Target, a phage associated protein from Neisseria: MKMIARVTGMKRSKGITEKGQSYDSTKLFIEIQFPESQDMCGFATQEFTYGTYENYEKLLASGVKMPFKAEIDFDFVTTGKVVKQIVTNVVPVFEKPKNS

Starting binder, a nanobody numbered sequentially along its chain: QVQLVESGGGSVQAGGSLRLSCAASGRTFSIYAIAWFRQAPGKERENVAVIFWLLGSAYYAESVKGRFTISRDNAKNTVYLQMNSLKPEDTAVYYCAATLNPEGVSLTDDGYDYWGQGTQVTVSS

Every structure and outcome here reflects a computational prediction of the interface, not a laboratory measurement.

## Mutant 1

How does binding shift, if at all, with V105F?

Prediction: It shifts downward. In CDR3, Phe105 keeps valine's packing and backbone hydrogen bond with target Val83, and binder Thr108 gains contact with target Lys81. These contacts do not explain the drop. The starting design remains the current lead.

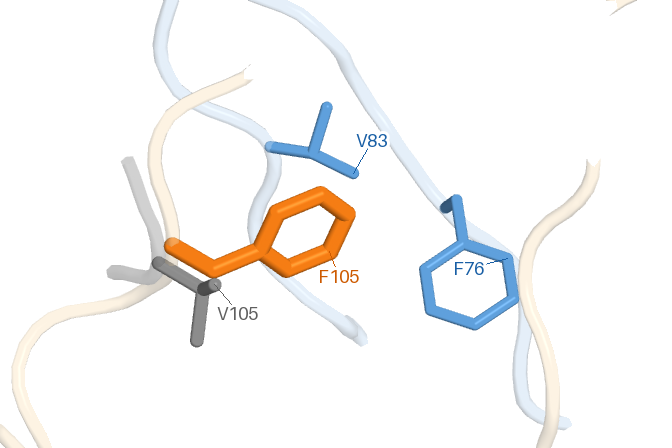
V105F near target Phe76 and Val83, with the old side chain gray, the new one orange and target residues blue. Each close-up shows one of several predicted models, with close polar atoms joined by dashes; some don't hold up in repeat predictions, and the text doesn't count them.

## Mutant 2

Does P102T gain or lose affinity compared with the current lead?

Prediction: Neither; affinity is about the same. This CDR3 position makes no steady target contact as proline or threonine, which probably explains its tolerance. The substitution is not kept.

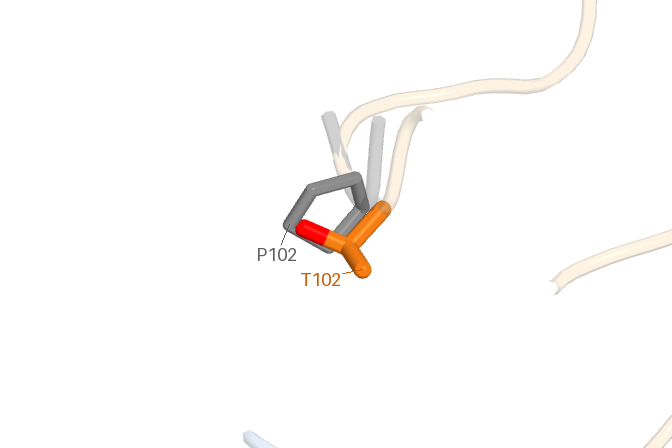
P102T, with no target residue close enough to draw.

## Mutant 3

Does L55M+E103K+V105F make the nanobody a weaker binder?

Prediction: Yes, weaker. In CDR2, Met55 keeps leucine's contacts with target Met1, Ile32, Phe48, Phe74 and Gln85, a largely hydrophobic patch, but loses Met3. Binder Phe105 adds packing against target Phe76, while position 103 still makes no steady contact. No single cause stands out.

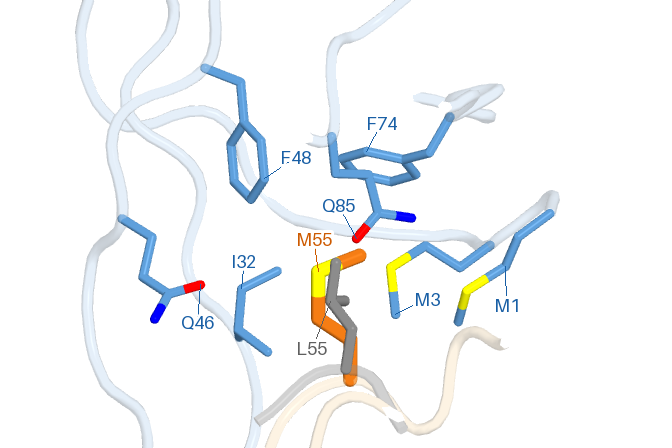
L55M among target Met1, Met3, Ile32, Phe48 and Phe74.

## Mutant 4

Which way, if any, does F52W+S57L+Y59L move binding?

Prediction: Downward. In the current lead's CDR2, Phe52 and Tyr59 lie against target Phe76, and Ser57 hydrogen-bonds to target Gln85. The mutant cannot be placed reliably, so its contacts are unknown. Leucine lacks serine's hydroxyl and tryptophan needs more room, either of which might contribute.

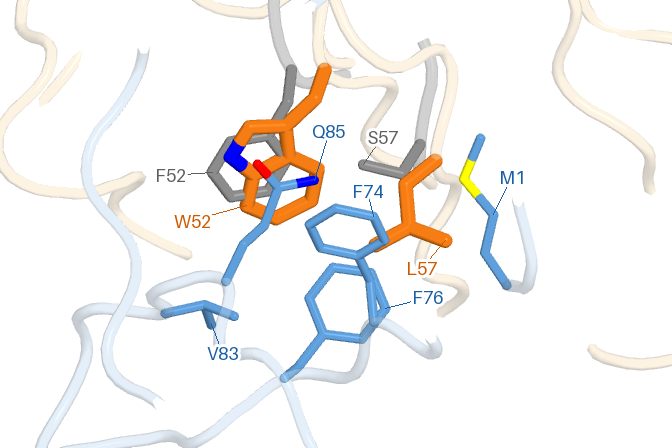
S57L and F52W near target Phe74, Phe76 and Gln85.

## Mutant 5

Is affinity gained or lost with F52L+L55M+V105F?

Prediction: It is gained, and this mutant becomes the current lead. Binder Leu52 keeps the contact with target Phe76 and adds Gln85, while binder Met55 stays in the hydrophobic patch. Binder Phe105 and Ser57 now also meet Phe76, and binder Thr108 replaces Leu107 in packing against target Lys81.

Mutant 3 shared L55M and V105F, so the smaller residue at 52 may help both loops settle around Phe76. That mutant also carried E103K, however, so the comparison does not isolate F52L.

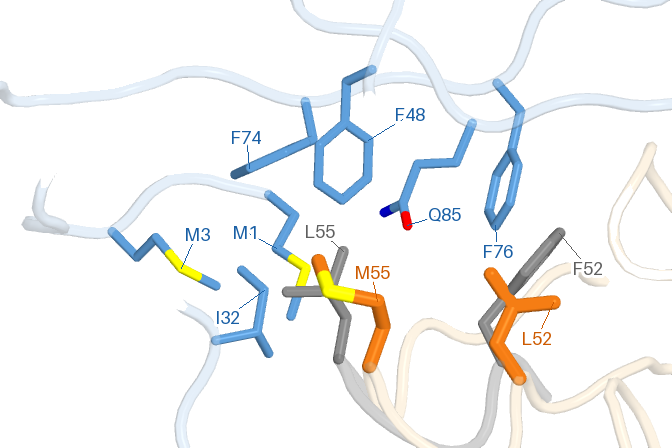
L55M and F52L with target Ile32, Phe48, Phe74, Phe76 and Gln85.

## Mutant 6

Does G104R+S106Y+L107V weaken binding?

Prediction: No, binding is essentially unchanged. At two formerly peripheral CDR3 positions, Arg104 reaches target Val82 and Tyr106 reaches target Lys81 and Val82. Binder Val107 keeps the backbone hydrogen bond to Lys81 but packs there instead of on target Val83. The added contacts bring no evident benefit, and the current lead stays.

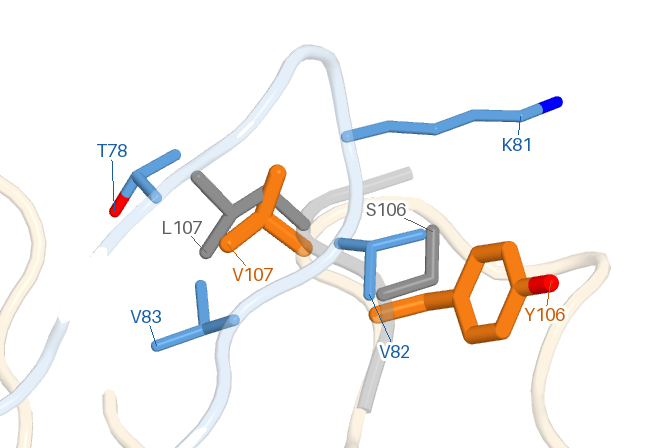
L107V and S106Y beside target Lys81, Val82 and Val83.

## Mutant 7

How does binding respond to W53I?

Prediction: It shifts upward, and W53I joins the current lead. In CDR2, Trp53 only grazes target Pro35 and Met40, and Ile53 just brushes Pro35. The contacts do not account for the gain, though a smaller side chain may let the loop sit more comfortably.

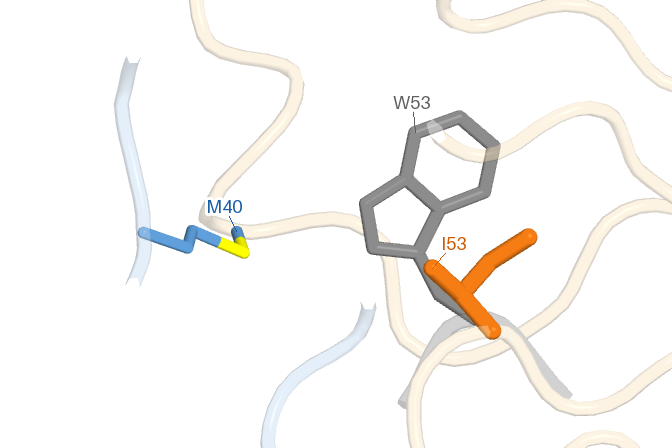
W53I near target Met40.

## Mutant 8

Does Y59L+S106F+D110A gain or lose affinity?

Prediction: It loses a great deal. Binder Leu59 still meets target Phe76 and Val83, and Phe106 makes little contact, but Ala110 cannot keep aspartate's salt bridge to target Lys81. Binder Phe105, although unchanged, loses its packing on Phe76 and Val83 and its backbone hydrogen bond, meeting target Val82 instead. This suggests that CDR3 slips out of register.

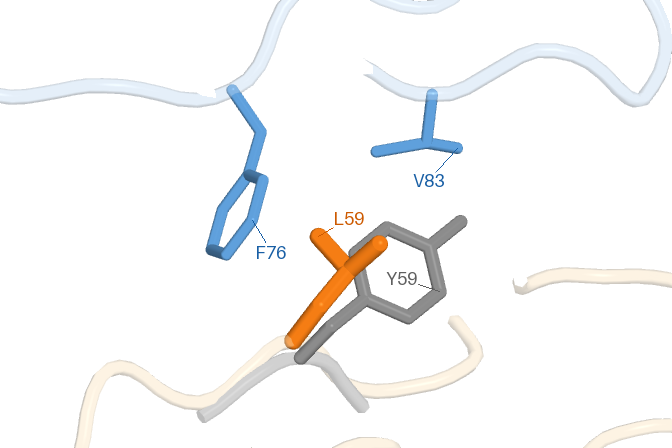
Y59L with target Phe76 and Val83.

## Mutant 9

Is the E103R+F105I+T108Y mutant a weaker binder?

Prediction: Yes, far weaker. Binder Ile105 and Tyr108 keep their predecessors' partners, and Arg103 stays peripheral. Elsewhere, binder Leu52 loses target Phe76 and Gln85, and binder Asp110 loses its salt bridge. Changes in CDR3 thus appear able to unsettle CDR2.

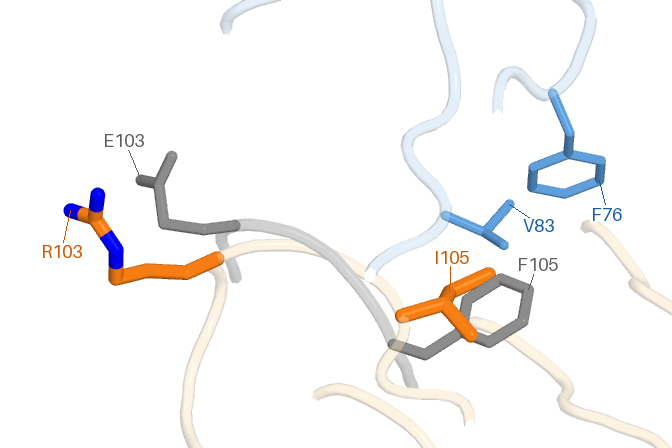
F105I and E103R with target Phe76 and Val83.

## Mutant 10

Does binding shift with F29L+L107I+D110G?

Prediction: Not appreciably. In CDR1, Leu29 keeps target Met40 and adds Asp39. Binder Ile107 retains the backbone hydrogen bond with target Lys81. Binder Gly110 gives up the salt bridge, perhaps offset by a new hydrogen bond from binder Ser106 to the Lys81 backbone. None of these substitutions is kept.

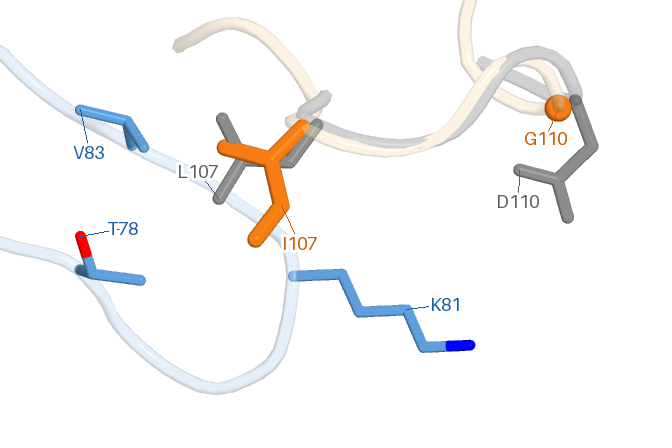
L107I and D110G near target Thr78, Lys81 and Val83.

## Mutant 11

Does L107I alone raise or lower affinity?

Prediction: Neither; affinity is roughly conserved, and the current lead keeps leucine. Packing moves from target Val83 to Lys81 while the backbone hydrogen bond persists. As with valine earlier, that bond may matter more than the exact side-chain shape.

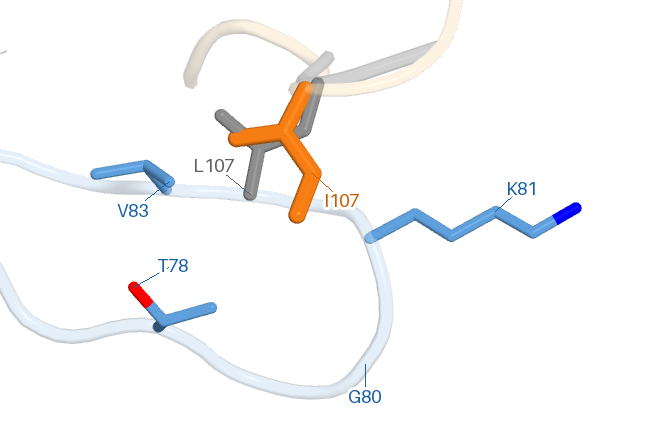
L107I beside target Thr78, Gly80, Lys81 and Val83.

## Mutant 12

Does G104S+F105I+T108E make binding weaker?

Prediction: Yes, much weaker. Binder Ser104 remains marginal, and Ile105 holds target Val83 but loses Phe76. Binder Glu108 rests against target Lys81, as threonine did, without forming a salt bridge, and the bridge from binder Asp110 disappears. Lost aromatic packing is a plausible contributor.

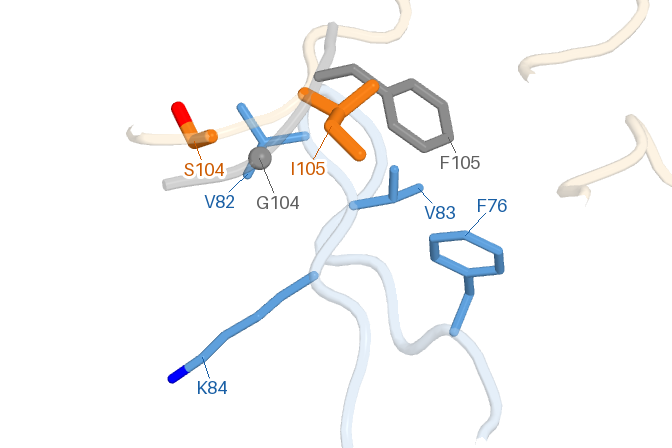
F105I and G104S with target Phe76, Val82, Val83 and Lys84.

## Mutant 13

What shift in binding, if any, follows F29L+G104F+S106K?

Prediction: Essentially none, so the current lead stands. Binder Leu29 keeps target Met40. Binder Phe104 and Lys106 turn glancing positions into packing against target Val82, with Phe104 also reaching target Lys84. Binder Asp110 loses its salt bridge, suggesting that this interaction is dispensable or replaceable.

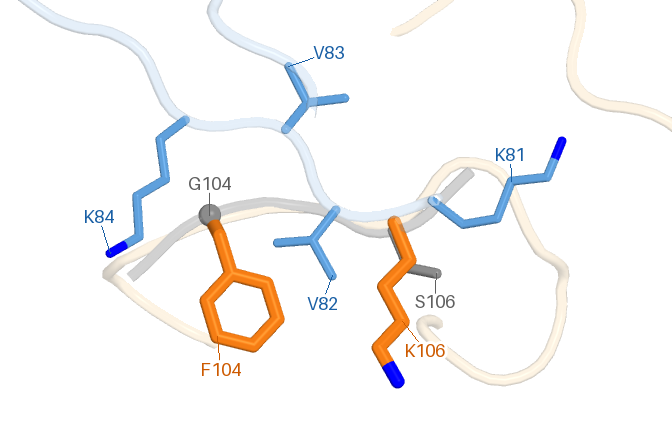
G104F and S106K along target Lys81, Val82, Val83 and Lys84.

## Mutant 14

Does the binder gain or lose affinity with S57L+F105W+T108W?

Prediction: It loses heavily, and no dependable bound arrangement emerges. The replaced residues supplied a hydrogen bond to target Gln85 and packing against Phe76, Val83 and Lys81. Every new side chain is larger, so crowding is a reasonable guess.

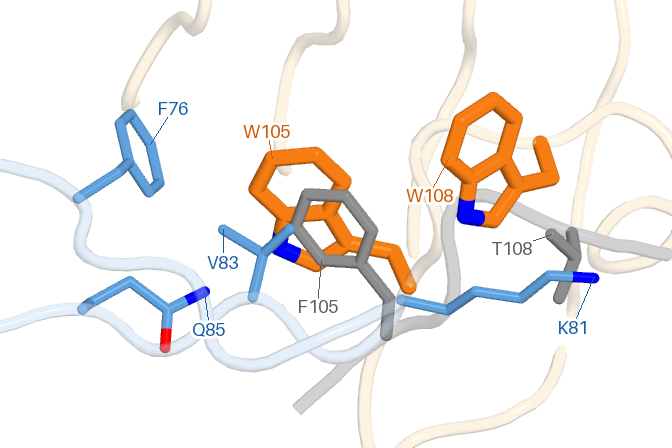
F105W and T108W near target Phe76, Lys81, Val83 and Gln85.

## Mutant 15

Is binding weaker with F29W+Y59K+T108V?

Prediction: No, it is about the same, and nothing is carried forward. Binder Trp29 loosens the contact with target Met40, while binder Val108 still meets target Lys81. Binder Lys59 preserves tyrosine's packing against target Phe76 and Val83, presumably through its hydrocarbon stem.

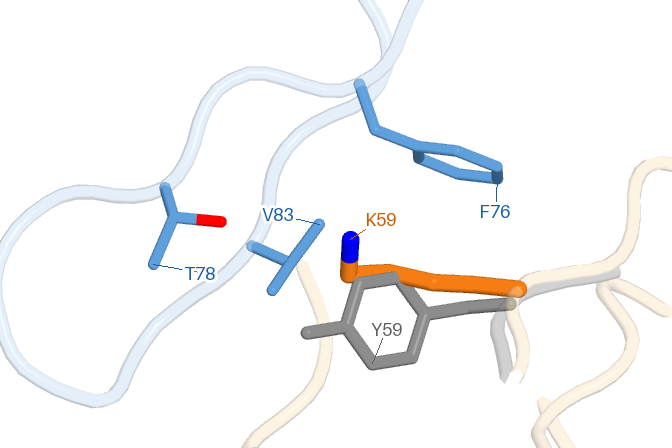
Y59K beside target Phe76, Thr78 and Val83.

## Mutant 16

How does S57P shift binding, if at all?

Prediction: It shifts downward. Binder Pro57 keeps contact with target Phe76 and adds Met1, but loses the hydrogen bond to Gln85. The missing hydroxyl is a likely cause, although proline may also strain the CDR2 backbone.

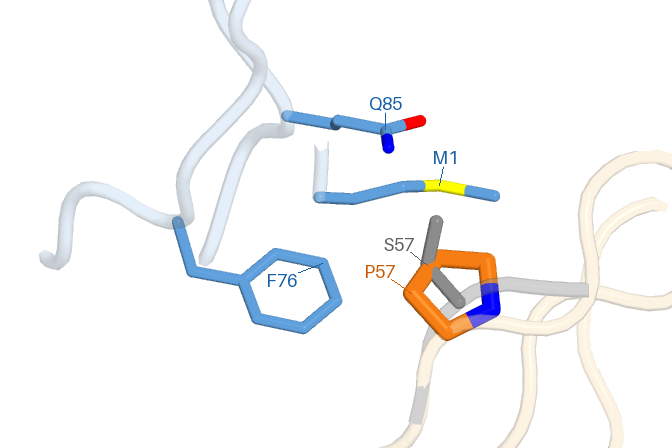
S57P with target Met1, Phe76 and Gln85.

## Mutant 17

Does M55L+E103D+F105I gain or lose affinity against the current lead?

Prediction: It loses a large amount. Binder Met55 occupied the hydrophobic patch and Phe105 spanned target Phe76 and Val83, whereas binder Glu103 hardly reached the target. The mutant's placement is too uncertain to read new contacts, but changing both well-packed positions may be the cost.

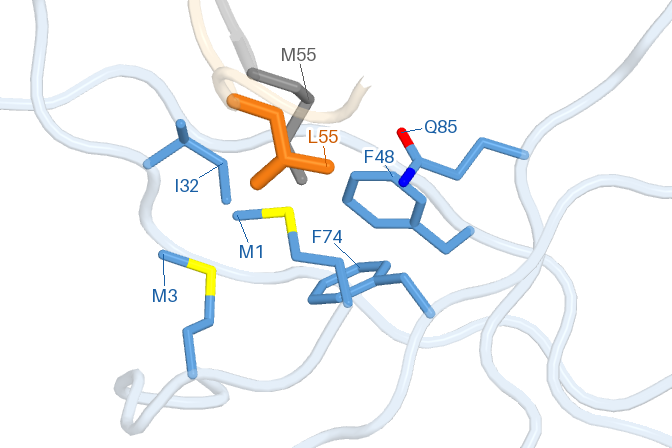
M55L among target Met1, Ile32, Phe48 and Phe74.

## Mutant 18

Does M55L+E103K+F105V weaken the binder?

Prediction: Yes, greatly. Binder Leu55 retains all of methionine's partners, and Lys103 has no lasting contact. Binder Val105 keeps target Val83 but no longer reaches Phe76, and the salt bridge from binder Asp110 is lost. The missing ring at 105 is again a suspect, though it is not tested alone.

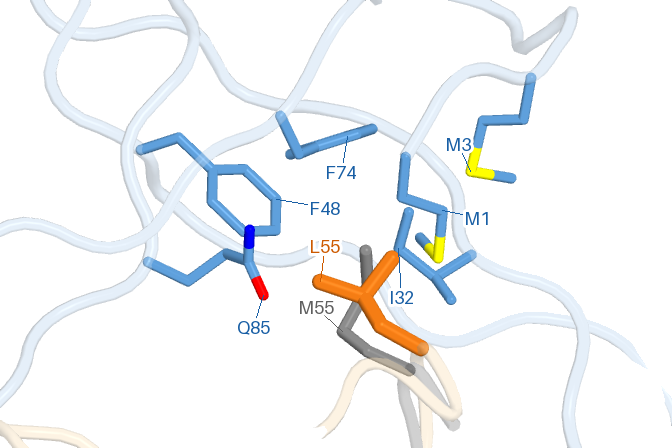
M55L with target Ile32, Phe48, Phe74 and Gln85.

## What the predictions favor

The best design carries F52L+W53I+L55M+V105F and is predicted to bind far better than the start, with a confidently modelled interface.

Final sequence: QVQLVESGGGSVQAGGSLRLSCAASGRTFSIYAIAWFRQAPGKERENVAVILILMGSAYYAESVKGRFTISRDNAKNTVYLQMNSLKPEDTAVYYCAATLNPEGFSLTDDGYDYWGQGTQVTVSS

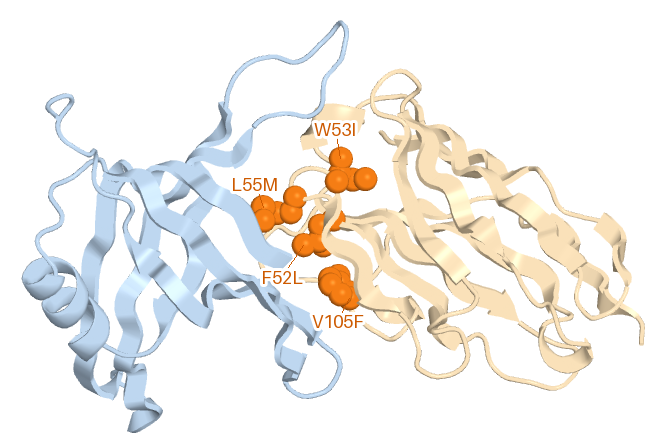
The final complex, with the target pale blue, the binder pale orange and side chains that differ from the start as orange spheres.

In CDR2, the predictions favor hydrophobic side chains of moderate size: Leu54 against target Ile32, Phe34 and Gln46, Met55 in the patch around target Phe48 and Phe74, and isoleucine over tryptophan at 53. Position 57 suits a small hydrogen-bonding partner for target Gln85; every mutant replacing its serine fares worse.

In CDR3, they favor backbone hydrogen bonds from positions 105 and 107 to target Val83 and Lys81, with an aliphatic residue at 107. Binder Phe105 and Leu52 appear to work together around target Phe76. Phenylalanine at 105 alone lowers predicted binding, yet every later mutant replacing it, always alongside other substitutions, falls sharply.

Binder positions 29, 59, 104, 106, 108 and 110 accept changes in some combinations, but extra contact with target Val82 brings no predicted gain. The predictions argue against leucine or proline at 57, enlarging several closely packed residues at once, and combinations that pull Leu52 or Phe105 away from target Phe76.